The target was glutaredoxin, a bacterial protein, and the binder was a nanobody; both chains are numbered sequentially.

Target sequence: MAKVRMYCTRFCPYCIMAIRLLTKKGQEIEKIFVDDDPSLRDHMIEESQGRTTVPQIFIDEAHIGGYTDMVQLDHNDALDSLLTAEAAI

Starting nanobody sequence: EVQLVESGGGLVQAGESLRLSCAASGSVSIILIMGWYRQPPGKQREGVAAILSDGRTAYAESVKGRFAISKANAKNTVYLQMNSLRPEDTAVYYCKVTLVRAIYWGQGTQVTVSS

Here is the predicted structure of the unmutated complex.
């Protein structure tokens, strides 16, 4: 299984939906909560190519983007391949 | 906005080797997955091998130990080394490149393995 890291806030609807999608696939998530933490939010922005919103999702350190980016990958049958290389074939 | 150029196919005899190449050019953002698929005559397209951005690989059971996928990140190029070829490996081979928002397929290259 891949290593998934996500910057999020506790009550963000897109964060909740992203967590649900990944959990449904059996994926463990390292959640980095940026609630009321300007320093951690600045770190997120640096890693996320300047994006300022949550969630920001990384799979094996590749920046995927937010929830809608991940859903696009899932719709194209690419998300499973990123999480488990065997799913690519 | 991304173009894939496949090369390396051809006609060989059973037991021989071929190396396929696929180079991505144009507006190439981060490549998440590069892979090879094949369509044997009269059959559905099937996955052969894939390599992820972190270097993890996967292979179809039928090619394990015979085929090796690799990449050159600086060239946005994926390779498939095909050893110990069998007549059953005869197919059109397609390169697939997955970006965050788009998937690109190559035009296909014919590999024919005669007995």
């Amino acid at each position: 299984m891949a290593k998934v890291r996500m910057y999020c806030t506790r009550f963000c609807p897109y964060c909740i939906m992203a967590i649900r999608l990944l959990t449904k696939k059996g994926q463990e998530i390292e959640k980095i909560f940026v609630d009321d933490d300007p320093s951690l939010r600045d770190h997120m922005i640096e890693e996320s190519q300047g994006r300022t919103t949550v969630p920001q999702i990384f799979i094996d350190e590749a920046h995927i983007g937010g929830y809608t980016d991940m859903v696009q990958l899932d719709h194209n049958d690419a998300l499973d391949s990123l999480l488990t290389a065997e799913a690519a074939i | 906005e991304v173009q894939l150029v496949e090369s390396g196919g051809g006609l060989v005899q059973a037991g021989e080797s071929l190396r396929l190449s696929c180079a991505a050019s144009g507006s190439v953002s981060i490549i998440l997955i590069m892979g090879w698929y094949r369509q044997p005559p009269g059959k559905q397209r099937e996955g052969v091998a894939a390599i992820l951005s972190d270097g993890r690989t996967a292979y179809a059971e039928s090619v394990k130990g015979r085929f090796a996928i690799s990449k050159a990140n600086a060239k946005n190029t994926v390779y498939l080394q095909m050893n110990s070829l069998r007549p059953e490996d005869t197919a059109v081979y397609y390169c697939k490149v997955t970006l965050v928002r788009a998937i690109y397929w190559g035009q296909g290259t014919q590999v024919t393995v005669s007995s």

All structures and effects described here were computed with a prediction model, not measured, and real binding may differ.

Trial 1 combined Thr98→Val + Leu99→Gln, both in CDR3. Thr98 had made slight contact with the target's Leu73 and Ala78, and Leu99 with Leu73. The pair was a better predicted binder than the starting design and became the current lead. Val98 kept a light contact with Ala78, and Gln99 with Leu73, while the binder's Ile30 now rested against Ala62. The contacts at the replaced positions changed too little to explain the gain, which could not be divided between them.

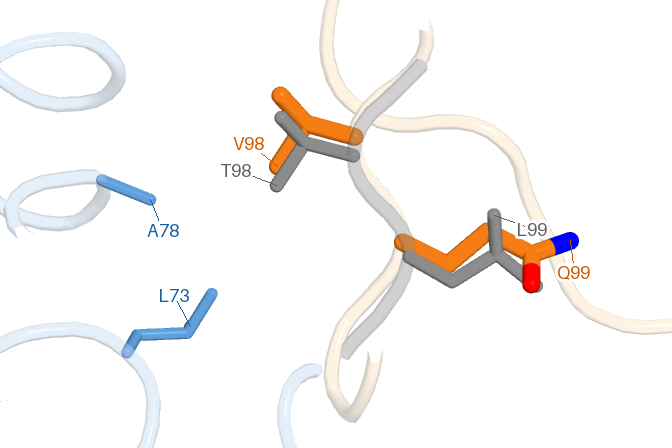
Close-up of Thr98→Val and Leu99→Gln beside the target's Leu73 and Ala78, with the old side chains in gray, the new ones in orange and the target's residues in blue. Only one of the repeated predictions is pictured each time, with dashes for its possible hydrogen bonds; only those that persist from model to model count as bonds in the text.

Trial 2 tested Arg56→Lys + Ala102→Gly. Arg56, in CDR2, had formed a salt bridge with the target's Asp60, lain against Ala2 and hydrogen-bonded through its side chain to the backbone of Leu82; Ala102, in CDR3, had no steady target contact. Computed binding went down sharply, and the current lead stayed in place. Lys56 made only light contacts, with Met1, Ala2, Asp60 and Ala85, and Gly102 made none that lasted. Losing the salt bridge probably contributed, although the two replacements were not separated.

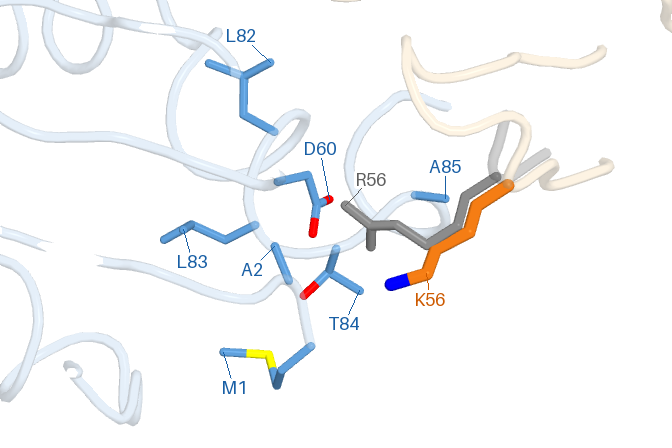
Close-up of Arg56→Lys with the target's Met1, Ala2, Asp60, Leu82, Leu83, Thr84 and Ala85.

Trial 3 joined Leu52→Arg + Tyr59→Leu in CDR2 with Gln99→Phe in CDR3. Leu52 had covered the target's Leu82 and Ala85, Tyr59 had lightly met Ile89, and Gln99 had lightly met Leu73. A large predicted loss followed, so the lead was unchanged. The model did not settle on a reliable arrangement, leaving no new contacts to interpret. A charged side chain in place of Leu52 may have suited its nonpolar neighbours poorly, but the trio hid each share.

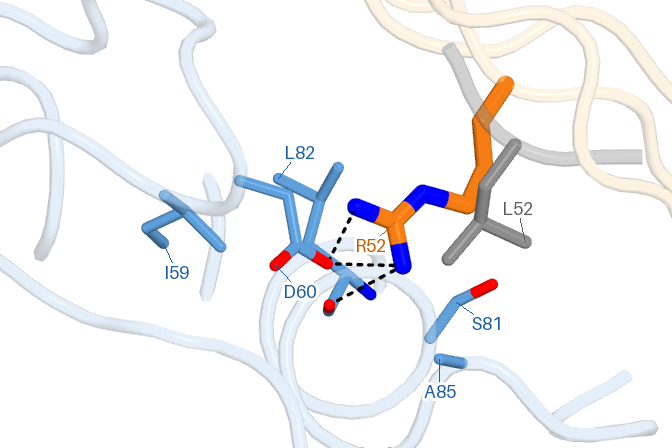
Close-up of Leu52→Arg with the target's Ile59, Asp60, Ser81, Leu82 and Ala85.

In trial 4 the replacements were Arg56→Met + Val98→Met + Arg101→Asn. Arg56 had paired with the target's Asp60, and Arg101, in CDR3, with Asp69, though Arg101 also sat near the like-charged Arg51. Val98 had only grazed Ala78. The variant was predicted to bind far more weakly and was not carried forward. Its placement was again unreliable. Removing two positive charges that faced acidic residues is a plausible cause, with the role of Met98 unresolved.

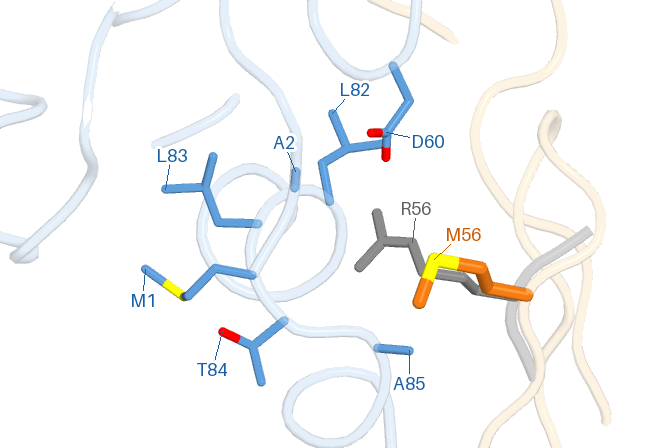
Close-up of Arg56→Met, the variant laid onto the earlier design's pose, with the target's Met1, Ala2, Asp60, Leu82, Leu83, Thr84 and Ala85.

Trial 5 made one replacement, Asp54→Ser, in CDR2. Asp54 had lain against the target's Asp60, placing two negative charges close together. Predicted binding was greatly improved, and the Ser54 design became the current lead. Ser54 still rested against Asp60 but carried no charge, so relief of the repulsion between like charges was the likely reason.

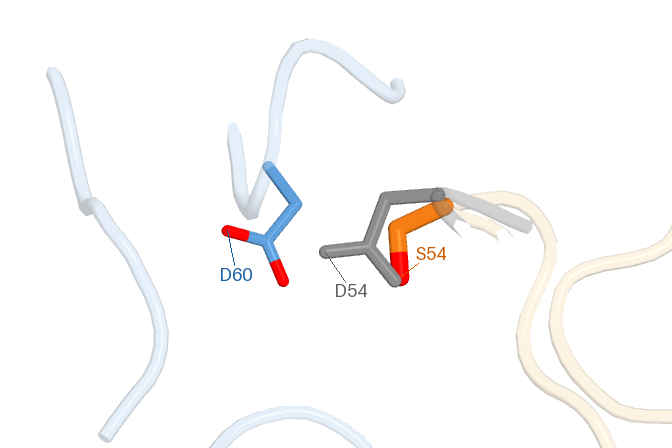
Close-up of Asp54→Ser with the target's Asp60.

Trial 6 brought together Ile33→Val + Arg101→Tyr + Ile103→Thr. Ile33, in CDR1, had touched the target's Ser81 and Leu82; Arg101 had held its salt bridge with Asp69; and Ile103, in CDR3, had lain against Asn76. This was a poorer predicted binder, and the lead was retained. The whole pose shifted. Val33 kept only Leu82, Tyr101 reached Leu73 and hydrogen-bonded to the backbone of Ile64, and Thr103 had no steady partner. The lost charge pair with Asp69 may have mattered, but the shift and the three simultaneous changes prevented a firm assignment.

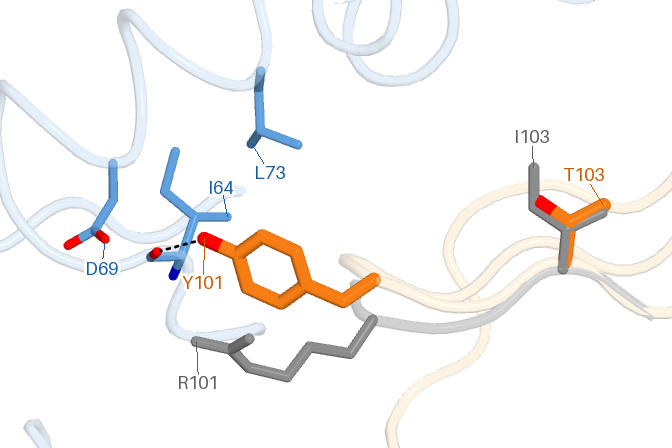
Close-up of Arg101→Tyr and Ile103→Thr, the old binder laid onto the new pose, with the target's Ile64, Asp69 and Leu73.

Trial 7 carried Ile33→Leu + Ser54→Tyr + Val100→Ile. Ile33 had met the target's Ser81 and Leu82, Ser54 had met Asp60, and Val100, in CDR3, had touched Ile64 and Asp69. Computed binding went down, and the lead stood. Leu33 retained only Ser81, and Ile100 kept both of its partners. Tyr54 gained contacts with Glu61 and Ala62, along with a hydrogen bond to the backbone of Glu61. These added contacts did not account for the loss.

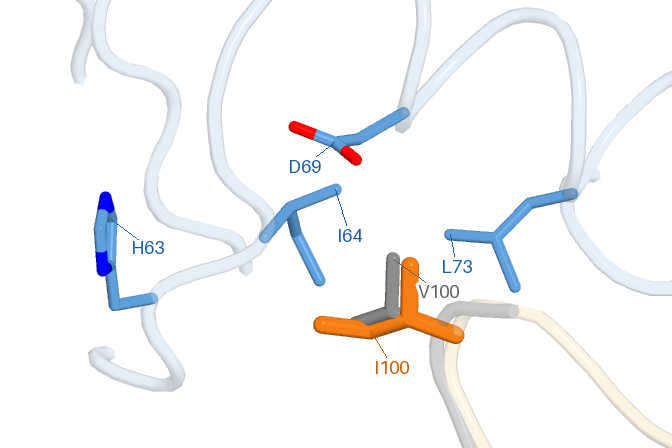
Close-up of Val100→Ile with the target's His63, Ile64, Asp69 and Leu73.

Trial 8 was Ala58→Phe alone. Ala58, in CDR2, had lain against the target's Ala85 and Glu86. The result was a large predicted loss, and Ala58 was kept. Phe58 touched Ala85, Ala88 and Ile89, yet elsewhere Ile33 lost Ser81, Leu52 lost Ala85, and Tyr37 lost its hydrogen bond to the backbone of Ala88. The much larger ring probably disturbed its surroundings.

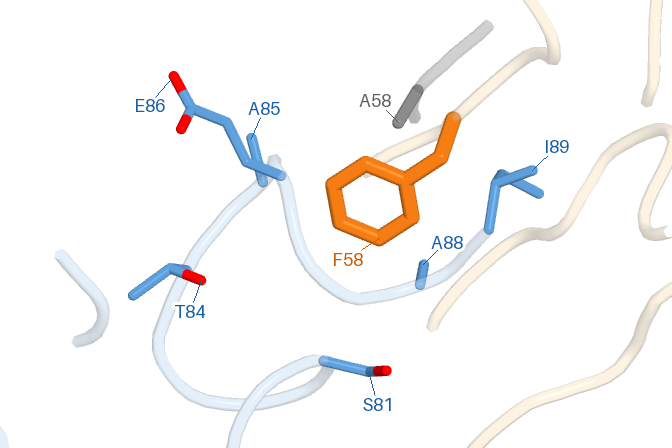
Close-up of Ala58→Phe with the target's Ser81, Thr84, Ala85, Glu86, Ala88 and Ile89.

Trial 9 grouped Ile30→Met + Leu32→Gly in CDR1 with Ala50→Trp in CDR2. Ile30 had rested on the target's Ala62, Leu32 on Ile64, Leu73 and Leu82, and Ala50 had lightly met Ala88 and Ile89. The variant was predicted to bind much more weakly, so the lead remained. No dependable pose emerged. Glycine could not replace the nonpolar side chain of Leu32, a likely handicap, but the three effects were not isolated.

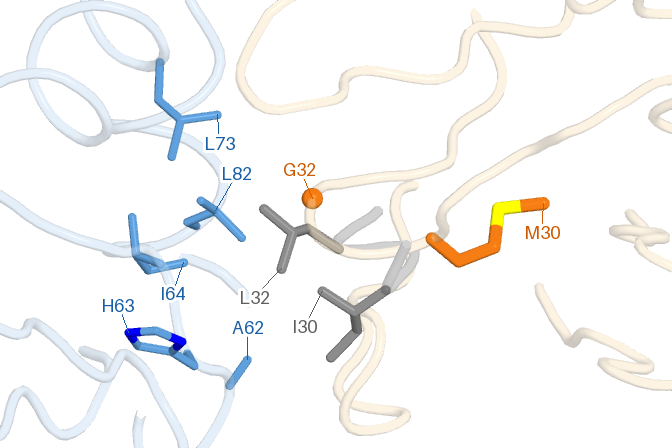
Close-up of Leu32→Gly and Ile30→Met with the target's Ala62, His63, Ile64, Leu73 and Leu82.

Trial 10 paired Leu52→Val + Val100→Thr. Leu52 had covered the target's Leu82 and Ala85, while Val100 had met Ile64 and Asp69. Predicted binding was reduced, and neither replacement was kept. Val52 lost Leu82 and Thr100 lost Ile64, although Ser54 gained a hydrogen bond to Asp60 and Arg101 one to Thr68. Reduced nonpolar contact may have outweighed these polar gains.

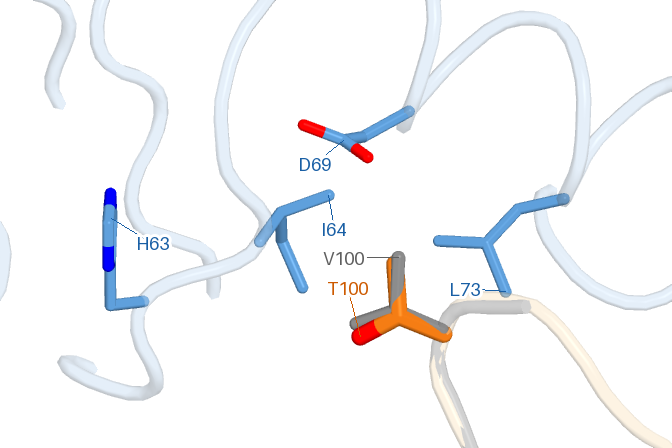
Close-up of Val100→Thr with the target's His63, Ile64, Asp69 and Leu73.

Trial 11 combined Ser54→Asp + Ala58→Val. Ser54 had lain against the target's Asp60, and Ala58 against Ala85 and Glu86. A large predicted loss resulted, and the lead was unchanged. Asp54 again set a negative charge beside Asp60, which, given trial 5, probably explained much of the drop. Val58 added contact with Ile89, but its own effect could not be read.

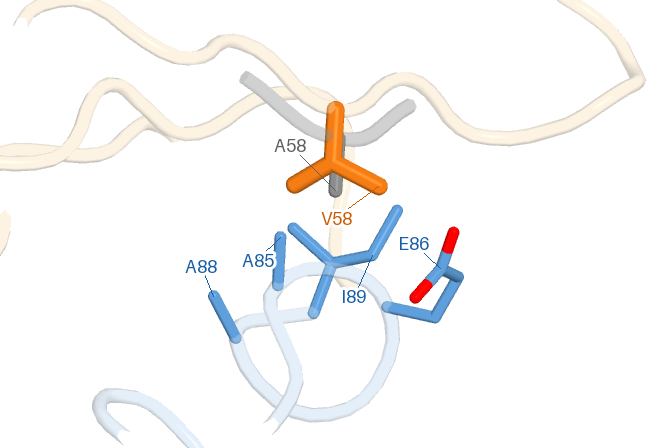
Close-up of Ala58→Val with the target's Ala85, Glu86, Ala88 and Ile89.

Trial 12 tested Leu32→Ile by itself. Leu32 had touched the target's Ile64, Leu73 and Leu82. Computed binding went down by a large margin, leaving Leu32 in the lead. Ile32 kept Leu73 and Leu82 but lost Ile64, and Ile30 lost Ala62. Since the two side chains match in size and polarity, the likely cause was a poorer fit.

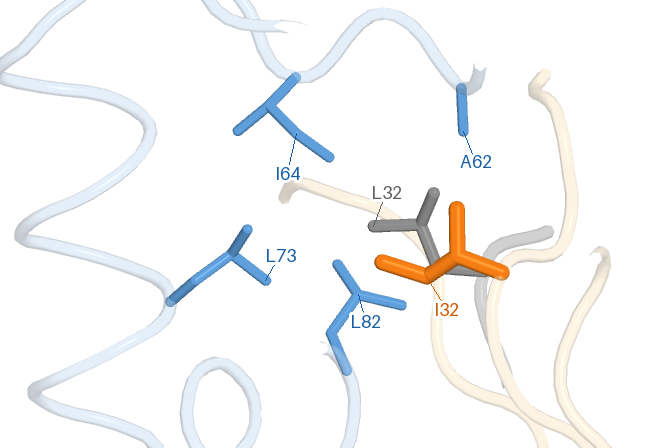
Close-up of Leu32→Ile with the target's Ala62, Ile64, Leu73 and Leu82.

Trial 13 joined Leu32→Tyr + Leu52→Gly + Val100→Leu. Leu32 had met the target's Ile64, Leu73 and Leu82; Leu52 had met Leu82 and Ala85; and Val100 had met Ile64 and Asp69. The trio was a far poorer predicted binder and was set aside. Tyr32 touched Ala62, Ile64 and Leu82 and hydrogen-bonded to the backbone of His63, Leu100 touched Asp69 and Leu73, and Gly52 had no steady contact. Losing the side chain at position 52 may have cost more than the new contacts returned.

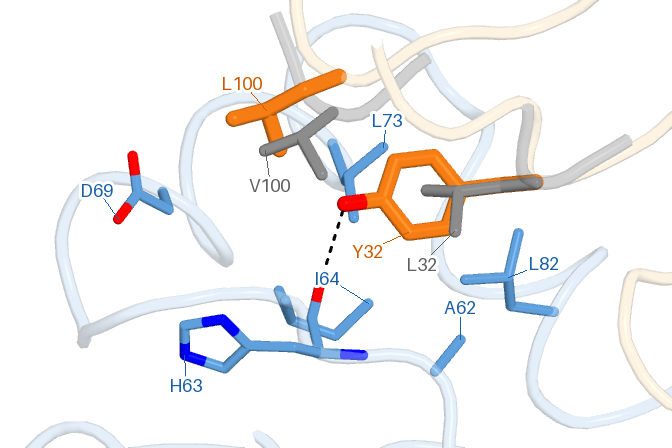
Close-up of Leu32→Tyr and Val100→Leu with the target's Ala62, His63, Ile64, Asp69, Leu73 and Leu82.

Trial 14 contained Ala50→Thr + Tyr59→Gln, both in CDR2. Ala50 had lightly met the target's Ala88 and Ile89, and Tyr59 had lightly met Ile89. There was a large predicted loss, and the lead was kept. Thr50 grazed Ala87 and Ile89, and Gln59 still grazed Ile89. Elsewhere, Ile33 lost Ser81 and Tyr37 lost its hydrogen bond to the backbone of Ala88. The local contacts did not explain so large a drop.

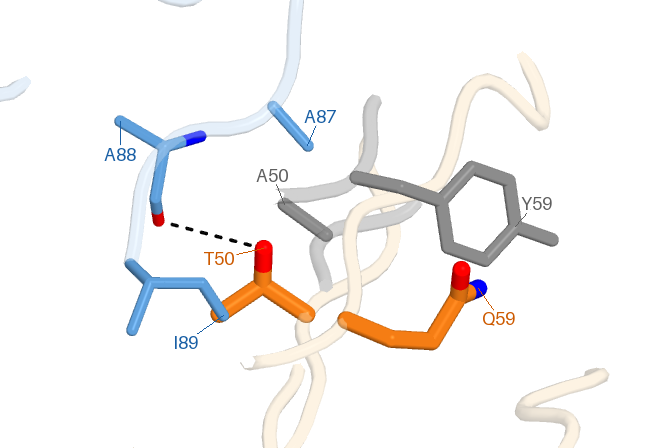
Close-up of Ala50→Thr and Tyr59→Gln with the target's Ala87, Ala88 and Ile89.

Trial 15 united Ile30→Arg + Arg56→Lys + Ile103→Phe. Ile30 had rested on the target's Ala62, Arg56 had paired with Asp60 and touched Ala2, and Ile103 had lain against Asn76. Predicted binding was improved, and all three replacements entered the current lead. Arg30 hydrogen-bonded to the backbone of His63 and Ile64 despite lying near the like-charged Arg51. Lys56 kept the salt bridge, Phe103 kept Asn76, and Arg101 gained Gln72. The new hydrogen bonds may have helped, but the trio could not be apportioned.

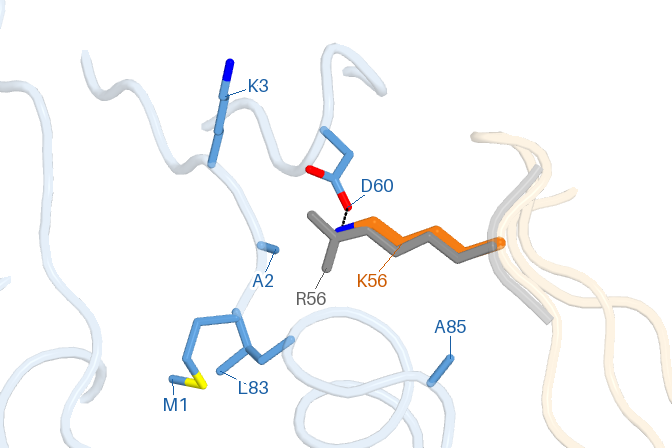
Close-up of Arg56→Lys with the target's Met1, Ala2, Lys3, Asp60, Leu83 and Ala85.

Trial 16 was the single replacement Ser53→Tyr, in CDR2. Ser53 had only brushed the target's Ala62. Predicted binding was essentially unchanged, and the lead kept Ser53. Tyr53 lay more fully against Ala62, but Arg30 lost its hydrogen bond to the backbone of Ile64; the two changes may have offset each other.

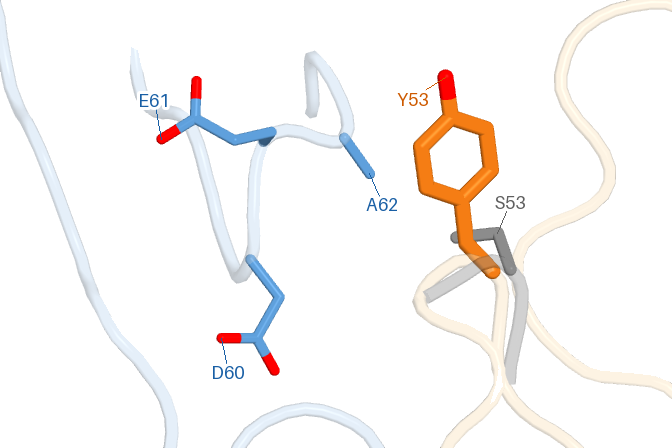
Close-up of Ser53→Tyr with the target's Asp60, Glu61 and Ala62.

Trial 17 paired Lys56→Arg + Val100→Leu. Lys56 had held the salt bridge with the target's Asp60, and Val100 had touched Ile64 and Asp69. The pair was predicted to bind more weakly and was not adopted. Arg56 kept the salt bridge and regained Ala2, whereas Leu100 exchanged Asp69 for Leu73. Contacts with Ile64 were also lost by Leu32 and Arg30, which may have contributed, though neither replacement was isolated.

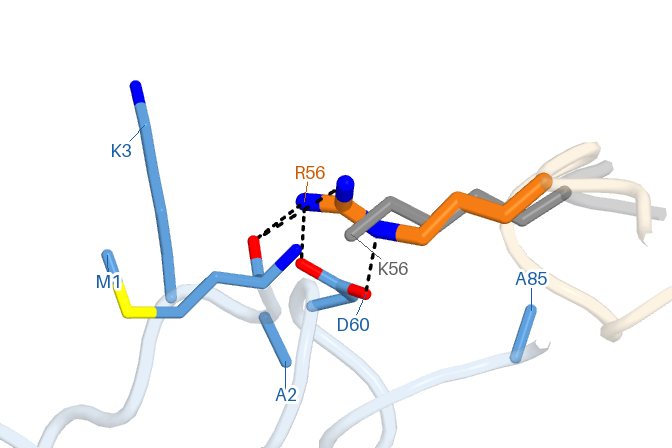
Close-up of Lys56→Arg with the target's Met1, Ala2, Lys3, Asp60 and Ala85.

The best design overall was therefore the lead set in trial 15, with a large predicted gain over the starting nanobody.

Final nanobody sequence: EVQLVESGGGLVQAGESLRLSCAASGSVSRILIMGWYRQPPGKQREGVAAILSSGKTAYAESVKGRFAISKANAKNTVYLQMNSLRPEDTAVYYCKVVQVRAFYWGQGTQVTVSS

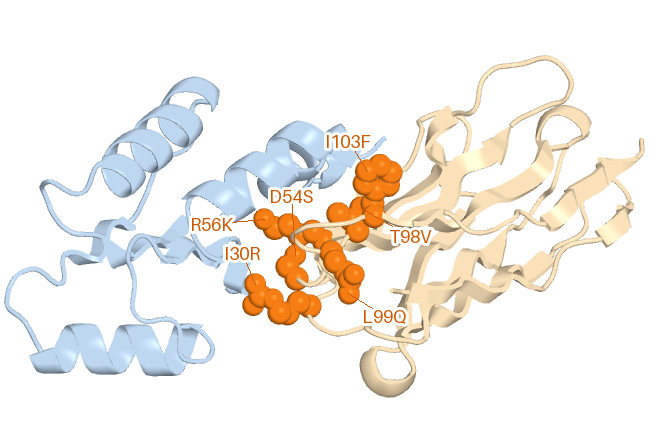
The whole final complex, with the target in pale blue, the binder in pale orange and the side chains that differ from the start as orange spheres.

Taken together, the predictions favoured a nonpolar centre flanked by matched charges. Leu32 served the target's Ile64, Leu73 and Leu82, and even isoleucine was a poor substitute there. Leu52 covered Leu82 and Ala85; every alternative fell in a losing combination, which supported a sizeable nonpolar side chain without proving it. Ile33 and Val100 likewise remained the preferred residues, with the same doubt.

Near the target's Asp60, position 54 called for a small, uncharged residue: serine was clearly favoured over aspartate, while tyrosine appeared only in a losing trio. Position 56 suited a positive charge, but the choice between lysine and arginine stayed open because lysine featured in both a loss and a gain. Arg101, facing Asp69, was also best left positive, although its replacements were never tested alone. Position 58 favoured small alanine over bulky phenylalanine. Arg30 and Phe103 belonged to a successful trio, so their separate merits were unproven. The predictions thus advised against negative charge beside Asp60, against bulk at position 58, and against trading the nonpolar contacts of Leu32 for other gains.